The target is ferrous iron transport protein A from Actinomycetes.

Target sequence: MGLWLGKPMRHTLQCMDADASTLAALPVGSRAVIETPLLDRARVRRLAELGLRAGTEVLVLHRTAGGGRVIAVQDARIALDRSTLRALPARSLPVGPA

Starting nanobody (numbered sequentially along the chain): QVKLEESGGGLVQAGGSLRLSCAASGSVSSLFLVGWFRQAPGKEREFVADITWRRGITYYADSVKGRFTIYRDNYKNTVYLQMNSLKPEDTAVYYCNAYGRKNWPSYWGQGTQVTVSS

A model of the two together, with the target as the first chain:
């Protein structure tokens, strides 16, 4: 709760900031760069084997039931459940024009 | 760089069938993914189905599985959506959408109306 003591970059509550800064919070069509997953070492390694590591660009393609999403990584589609999405910090990028 | 043109919409009775076409032109070798979204009046646009451009790997929304089939004709640069067992709930404007490789530029068609009467 110390982060809520008026720091300008964190006006929202900590838990709302965490949701707003993960893949779980991004709308369909969003581009983002992911950061290191907030998961145990083995799961971080398995995600990296799928191409999901810090610095990877992703696109949110559509939502699935239960709060999941299908995302693009390069030329692949990957389905992720909600709990995994909430553990993937992400920074939004501008949407490229058609 | 890529233009999408939909056709094949129309009025059909419940239980009937329609086939939508999405013809791609321009820099089509750069495409990654082509698919369909739909939007009914007063509702959000929703995903229907898509297909990868090179490998033809399909994915469907749960609401259309078993009734709709998406496929591609390599010679015509065209993606089709075969819609069978249509229901009034399928009534919407159907939009073709594509993403290109490298930074995923997005392309949209103008939409085609599908109306399913009771």

All structures and effects on binding described here were computed, and none has been confirmed by experiment.

The first mutant changed Pro105 to Lys in CDR3, and predicted binding was reduced relative to the starting design, which served as the template. The proline had only grazed the target's Pro97, and the lysine found no stable partner. Binder Tyr107 also came off target Ala98, although binder Phe37 picked up target His62. The proline may have mattered more for shaping the loop than for its own contact.

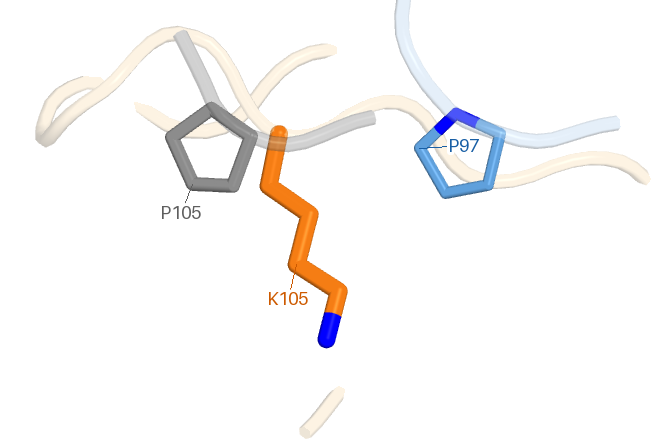
Pro105 to Lys near target Pro97, with the old side chain in gray, the new one in orange and target residues in blue, as in all the close-ups. Dashes in these pictures mark polar contacts in a single prediction; the discussion ignores those that don't recur across predictions.

Changing Tyr59 to Arg in CDR2 was predicted to weaken binding greatly. The tyrosine had rested against the target's His62 and Val70, and without it the complex could not be modelled with confidence. A flexible cation is probably a poor substitute for a flat ring here, especially with the target's Arg77 nearby.

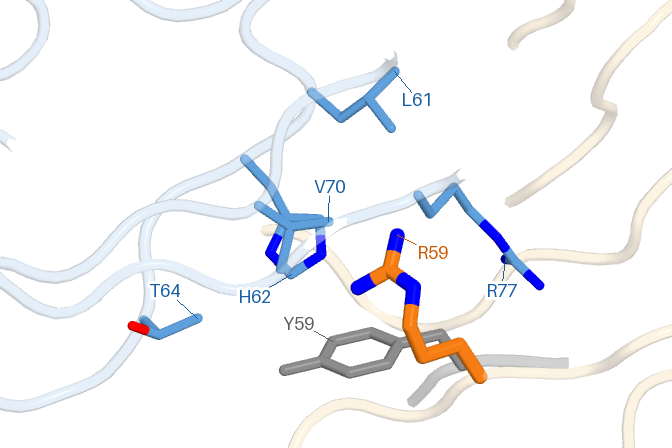
Tyr59 to Arg, shown with target Leu61, His62, Val70 and Arg77.

The next mutant combined Phe32 to Glu in CDR1 with Tyr107 to Val in CDR3, and predicted binding was much weaker. Phe32 had lain against target Ala72 and Asp75, and Tyr107 against target Ala98. No reliable binding mode emerged. Putting a carboxylate beside Asp75 is a plausible problem, but two rings were removed at once, so the blame cannot be assigned.

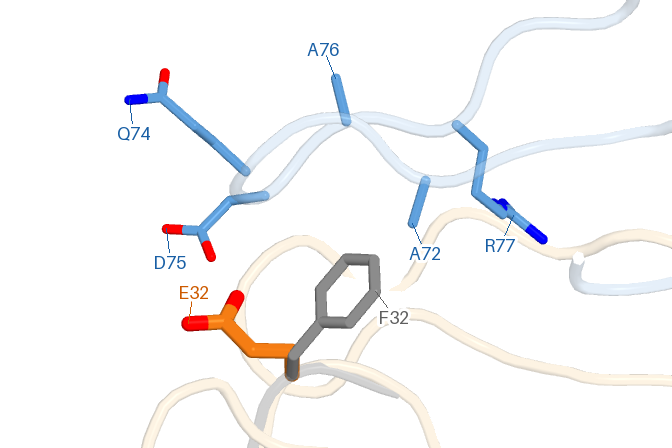
Phe32 to Glu, laid onto the template's pose, with target Ala72, Asp75 and Arg77.

With Ile57 to Leu in CDR2, predicted binding was essentially unchanged. This residue hydrogen-bonded to the target's Arg77 through its backbone, and leucine did the same, which probably explains the tolerance. Binder Trp104 lost touch with target Arg31, and binder Tyr107 with target Ala98, at no evident cost. The template kept its isoleucine.

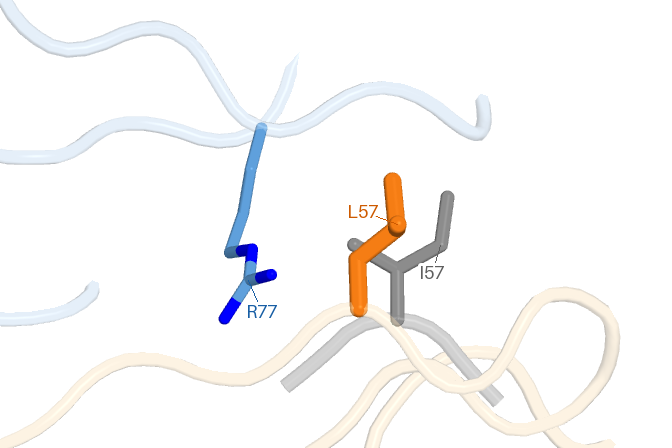
Ile57 to Leu beside target Arg77.

Ile57 to Val together with Tyr99 to Ala was predicted to be very damaging. Tyr99, in CDR3, had covered the target's Leu59 and Leu61, and the mutant had no dependable docked structure. Alanine would leave those leucines uncovered, whereas valine could in principle keep the backbone bond to Arg77. That makes position 99 the likelier cause, though the two changes were not separated.

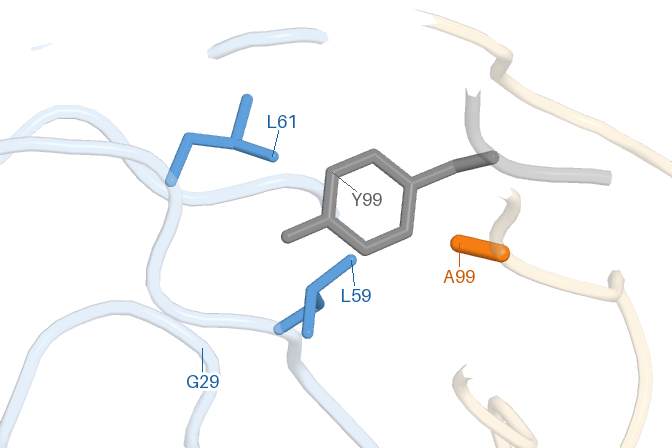
Tyr99 to Ala, shown with target Gly29, Leu59 and Leu61.

Thr52 to Asp in CDR2 was predicted to boost binding. The threonine had just brushed target Arg77, and the aspartate made similarly light contact with Arg77 and Asp75. The clearer gains were elsewhere: binder Arg55 hydrogen-bonded to the backbone of target Asp75, and binder Arg101 formed a salt bridge with that residue. The added negative charge may have suited Arg77 and helped settle the neighboring loops. This mutant became the template.

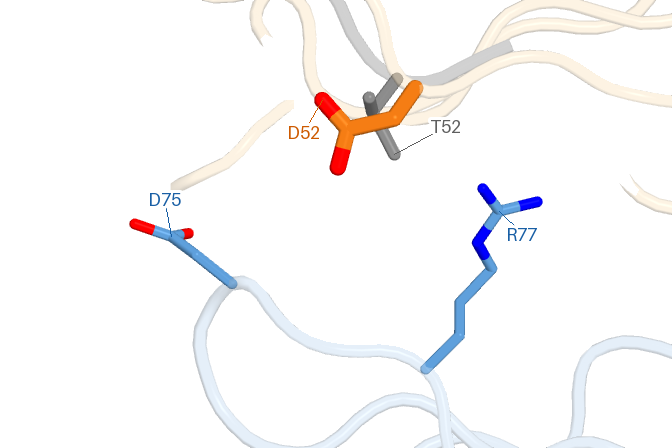
Thr52 to Asp near target Asp75 and Arg77.

Predicted binding fell sharply when Asp52 to Tyr was paired with Trp104 to Gln, and the binder's placement became uncertain. In the template, CDR3's Trp104 lay across target Glu57, Val58, Leu59, Ala72, Val73 and Gln74, and hydrogen-bonded to the Gln74 backbone. Glutamine could hardly fill that space, but the newly gained aspartate was removed too, and either loss could have contributed.

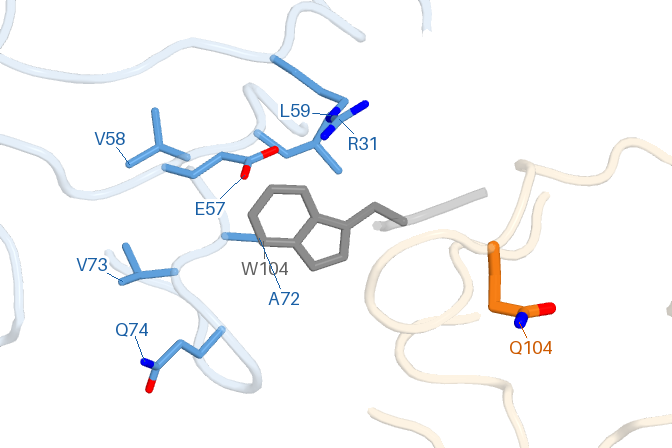
Trp104 to Gln, laid onto the template's pose, with target Glu57, Val58, Leu59, Ala72, Val73 and Gln74.

Trp104 to Phe, made alone, was predicted to diminish binding severely. The smaller ring reached only target Leu59 and Ala72, and the hydrogen bond to the Gln74 backbone disappeared. Being aromatic was evidently not enough. The site seems to need both the breadth of the indole and its NH donor, which phenylalanine lacks.

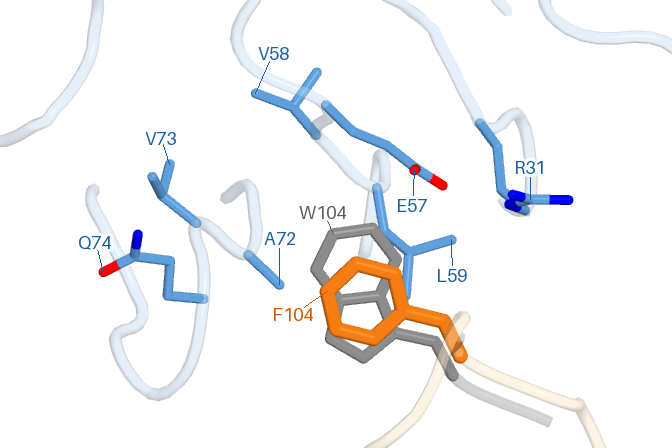
Trp104 to Phe, shown with target Glu57, Val58, Leu59, Ala72, Val73 and Gln74.

A mutant carrying Tyr99 to Glu and Arg101 to Gln also had far weaker predicted binding. It gave up the ring on target Leu59 and Leu61 along with the salt bridge to target Asp75, and no convincing complex was obtained. Burying a carboxylate against leucines is usually costly, although this pair cannot show how much each change mattered.

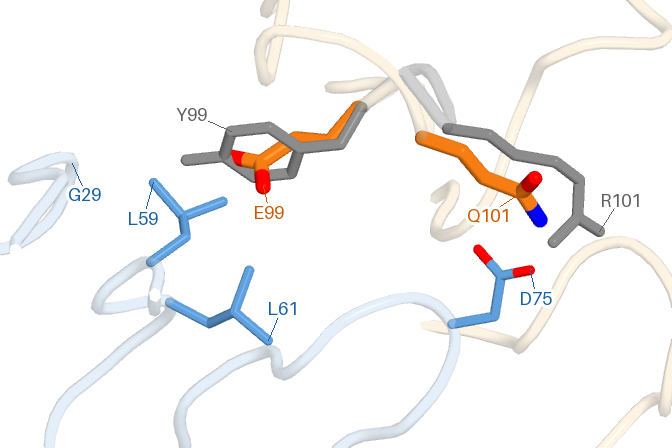
Tyr99 to Glu and Arg101 to Gln, laid onto the template's pose, with target Leu59, Leu61 and Asp75.

Leu33 to Arg in CDR1 was predicted to weaken binding. The leucine had sat against target Leu61 and the side chain of Arg77. The binder now docked differently, with the new arginine forming a salt bridge to target Asp75 but also lying close to the positive Arg77. The ion pair apparently did not make up for that repulsion and the lost nonpolar contact.

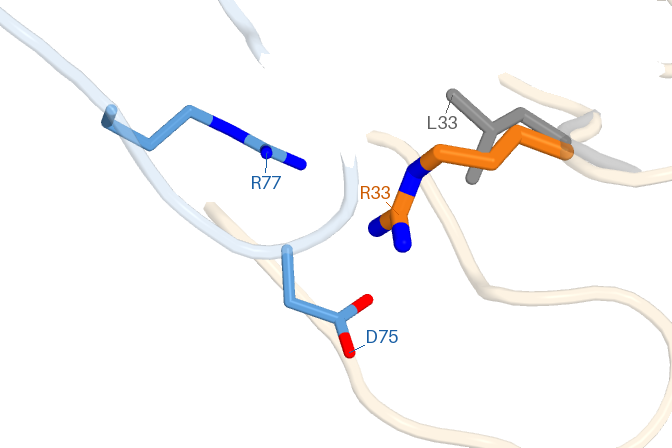
Leu33 to Arg, with the old binder laid onto the new pose, near target Asp75 and Arg77.

Reversing a CDR2 charge with Arg55 to Glu was predicted to be tolerated, with no real gain or loss. The arginine's hydrogen bond to the backbone of target Asp75 went away, and the glutamate made no lasting contact. That bond was therefore probably worth little, and may not have been the reason Asp52 helped. The template stayed as it was.

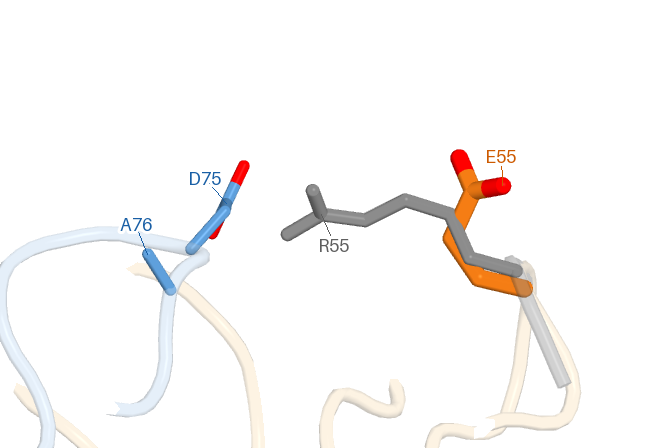
Arg55 to Glu near target Asp75 and Ala76.

Asp50 to Trp with Arg55 to Lys, both in CDR2, was predicted to strengthen binding greatly. Asp50 had formed a salt bridge with target Arg77, whereas the tryptophan lay on target Gly29 and Leu61, and the binder shifted. Its framework gained contacts, Phe37 with target Val95 and Phe47 with target Val28 and Gly29. In exchange, binder Phe32 left target Asp75, and binder Leu33 drew back from target Leu61 and Arg77. Lys55 lost the hydrogen bond to Asp75 and sat near the like-charged Arg77.

The tryptophan is the likelier source of the gain, since a glycine leaves room for a broad ring to lie close to the target's backbone, but it was never tested alone. In the shifted pose, binder Asp52 supplied the salt bridge to Arg77. Both changes were carried into the new template.

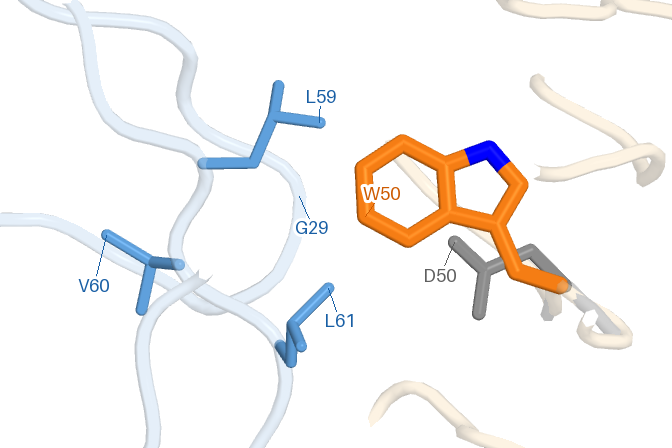
Asp50 to Trp, with the old binder laid onto the new pose, beside target Gly29, Leu59 and Leu61.

Ile57 to Tyr left predicted binding about the same. The isoleucine now only skimmed target Arg77, and the tyrosine lay properly against it. A ring on an arginine can be favorable, but here the extra contact brought no clear benefit, and the change was not kept.

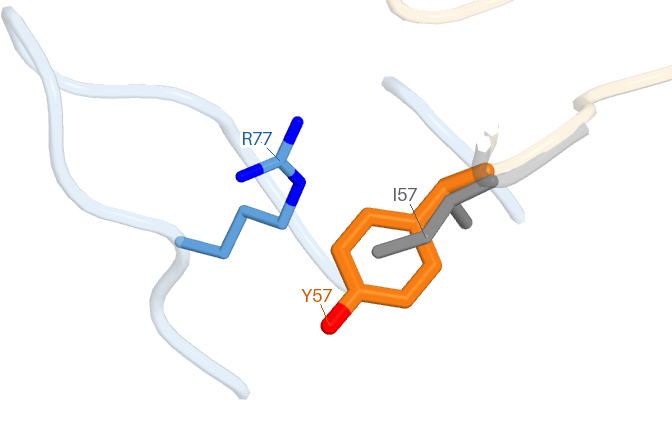
Ile57 to Tyr beside target Arg77.

For Tyr99 to Trp, predicted binding was strongly reduced. In this template Tyr99 lay against target Arg31 and Leu59, and tryptophan did too. However, binder Asn103 and Trp104 both lost their backbone hydrogen bonds to Arg31, and Trp104 no longer packed against it. The bulkier ring probably disturbed the fit between Arg31 and the rest of CDR3.

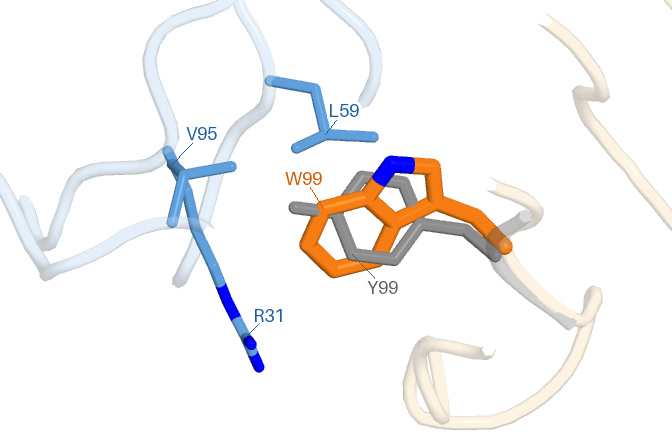
Tyr99 to Trp, shown with target Arg31, Leu59 and Val95.

Tyr99 to Phe was also predicted to diminish binding, though less severely. Phenylalanine kept the contacts with target Arg31 and Leu59, so these do not explain the drop. The hydroxyl is the only chemical difference, which suggests that it contributes, although no specific partner for it was identified.

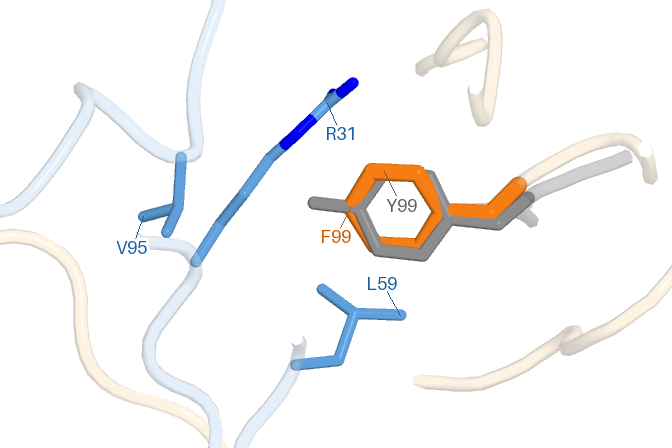
Tyr99 to Phe, shown with target Arg31, Leu59 and Val95.

Tyr99 to Asp plus Lys102 to Asn gave much weaker predicted binding. The aspartate formed a salt bridge with target Arg31 but no longer covered Leu59, and binder Trp104 lost its packing against Arg31. Binder Arg45 gained a contact with target Val95. Position 102 had no stable partner before or after, so the missing ring is the more probable cause, and an ion pair seems unable to replace it.

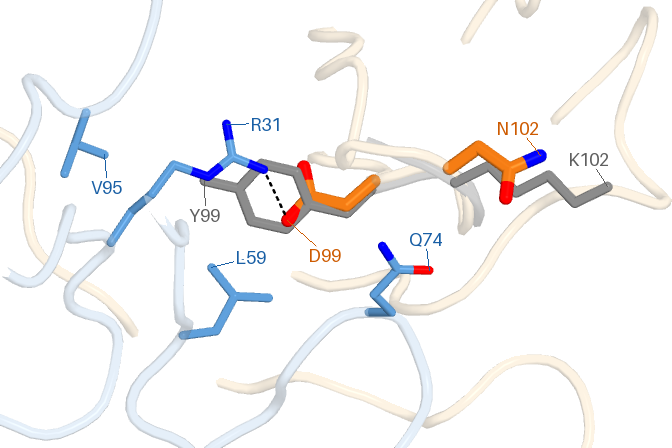
Tyr99 to Asp and Lys102 to Asn, shown with target Arg31, Leu59 and Gln74.

In CDR1, Phe32 to Leu with Leu33 to Ser was predicted to be highly damaging. Phe32 had rested on target Ala72, while Leu33 made only glancing contact with target Leu59 and Leu61. The mutant could not be placed with confidence. These modest contacts hardly account for so large a loss, so one or both residues may also support the binder's loops.

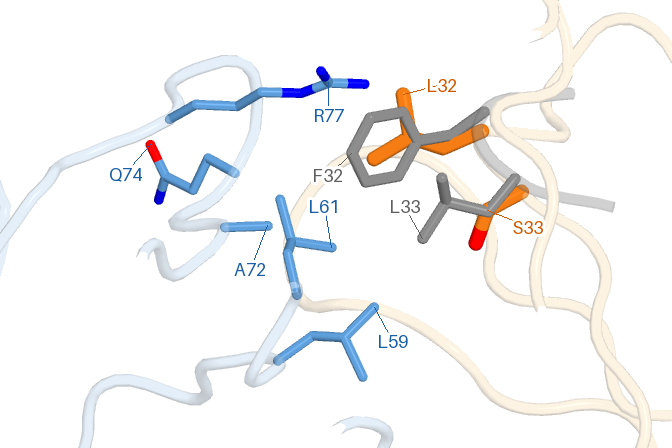
Phe32 to Leu and Leu33 to Ser, shown with target Leu59, Leu61 and Ala72.

Predicted binding was effectively unchanged by Arg101 to Leu. The arginine's earlier salt bridge with target Asp75 had already faded to a light touch in this template, and leucine touched it just as lightly. The positive charge appeared dispensable in this pose, and the change was not adopted.

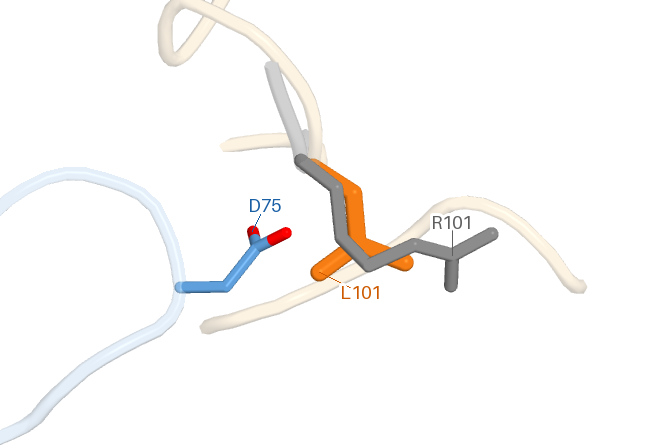
Arg101 to Leu near target Asp75.

Asp52 to Glu combined with Tyr99 to Phe was predicted to weaken binding. Glutamate preserved the salt bridge with target Arg77, and phenylalanine still lay against target Arg31 and Leu59. Tyr99 to Phe had caused a comparable loss by itself, so the longer acid may have been roughly neutral, and it did not rescue the mutant.

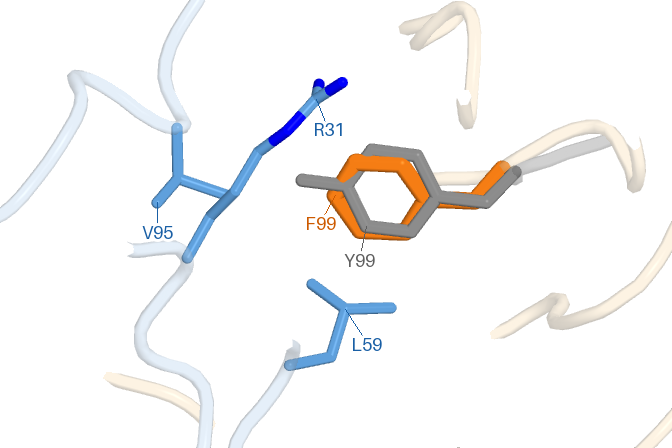
Tyr99 to Phe in the double mutant, shown with target Arg31, Leu59 and Val95.

The best design overall carried Asp50 to Trp, Thr52 to Asp and Arg55 to Lys. Its predicted binding was far stronger than that of the starting nanobody, and its interface was modelled with confidence.

Final sequence: QVKLEESGGGLVQAGGSLRLSCAASGSVSSLFLVGWFRQAPGKEREFVAWIDWRKGITYYADSVKGRFTIYRDNYKNTVYLQMNSLKPEDTAVYYCNAYGRKNWPSYWGQGTQVTVSS

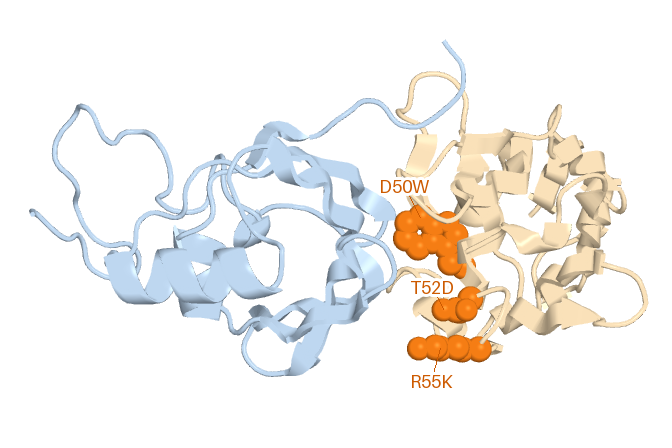
The final complex, with the target in pale blue, the binder in pale orange and the side chains that differ from the start as orange spheres.

For this target, the predictions favor aromatic side chains laid over the strands carrying Leu59 and Leu61. The binder does best with Trp104 spanning target Glu57 to Leu59 and Ala72 to Gln74, and with Tyr99 against target Arg31 and Leu59, leaving room for the CDR3 backbone to hydrogen-bond to Arg31. Trp50 on target Gly29 and Leu61 probably accounts for the largest gain. Tyr59 is worth keeping against target Leu61 and His62, where it also hydrogen-bonds to Arg77, as are the nonpolar Phe32 and Leu33 and the loop's Pro105.

Around that core, the predictions favor an acid at binder position 52 facing target Arg77. The framework completes the modelled interface, with Phe47 on target Val28 and Gly29, Phe37, Arg45 and Trp108 along target Val95 to Pro97, and Asp62 paired with target Arg63, though these positions were not varied. Binder positions 55, 57 and 101 appear fairly permissive. The things to avoid are a smaller residue at 104, any departure from tyrosine at 99, arginine at 33 or 59, and giving up nonpolar packing for the sake of a salt bridge.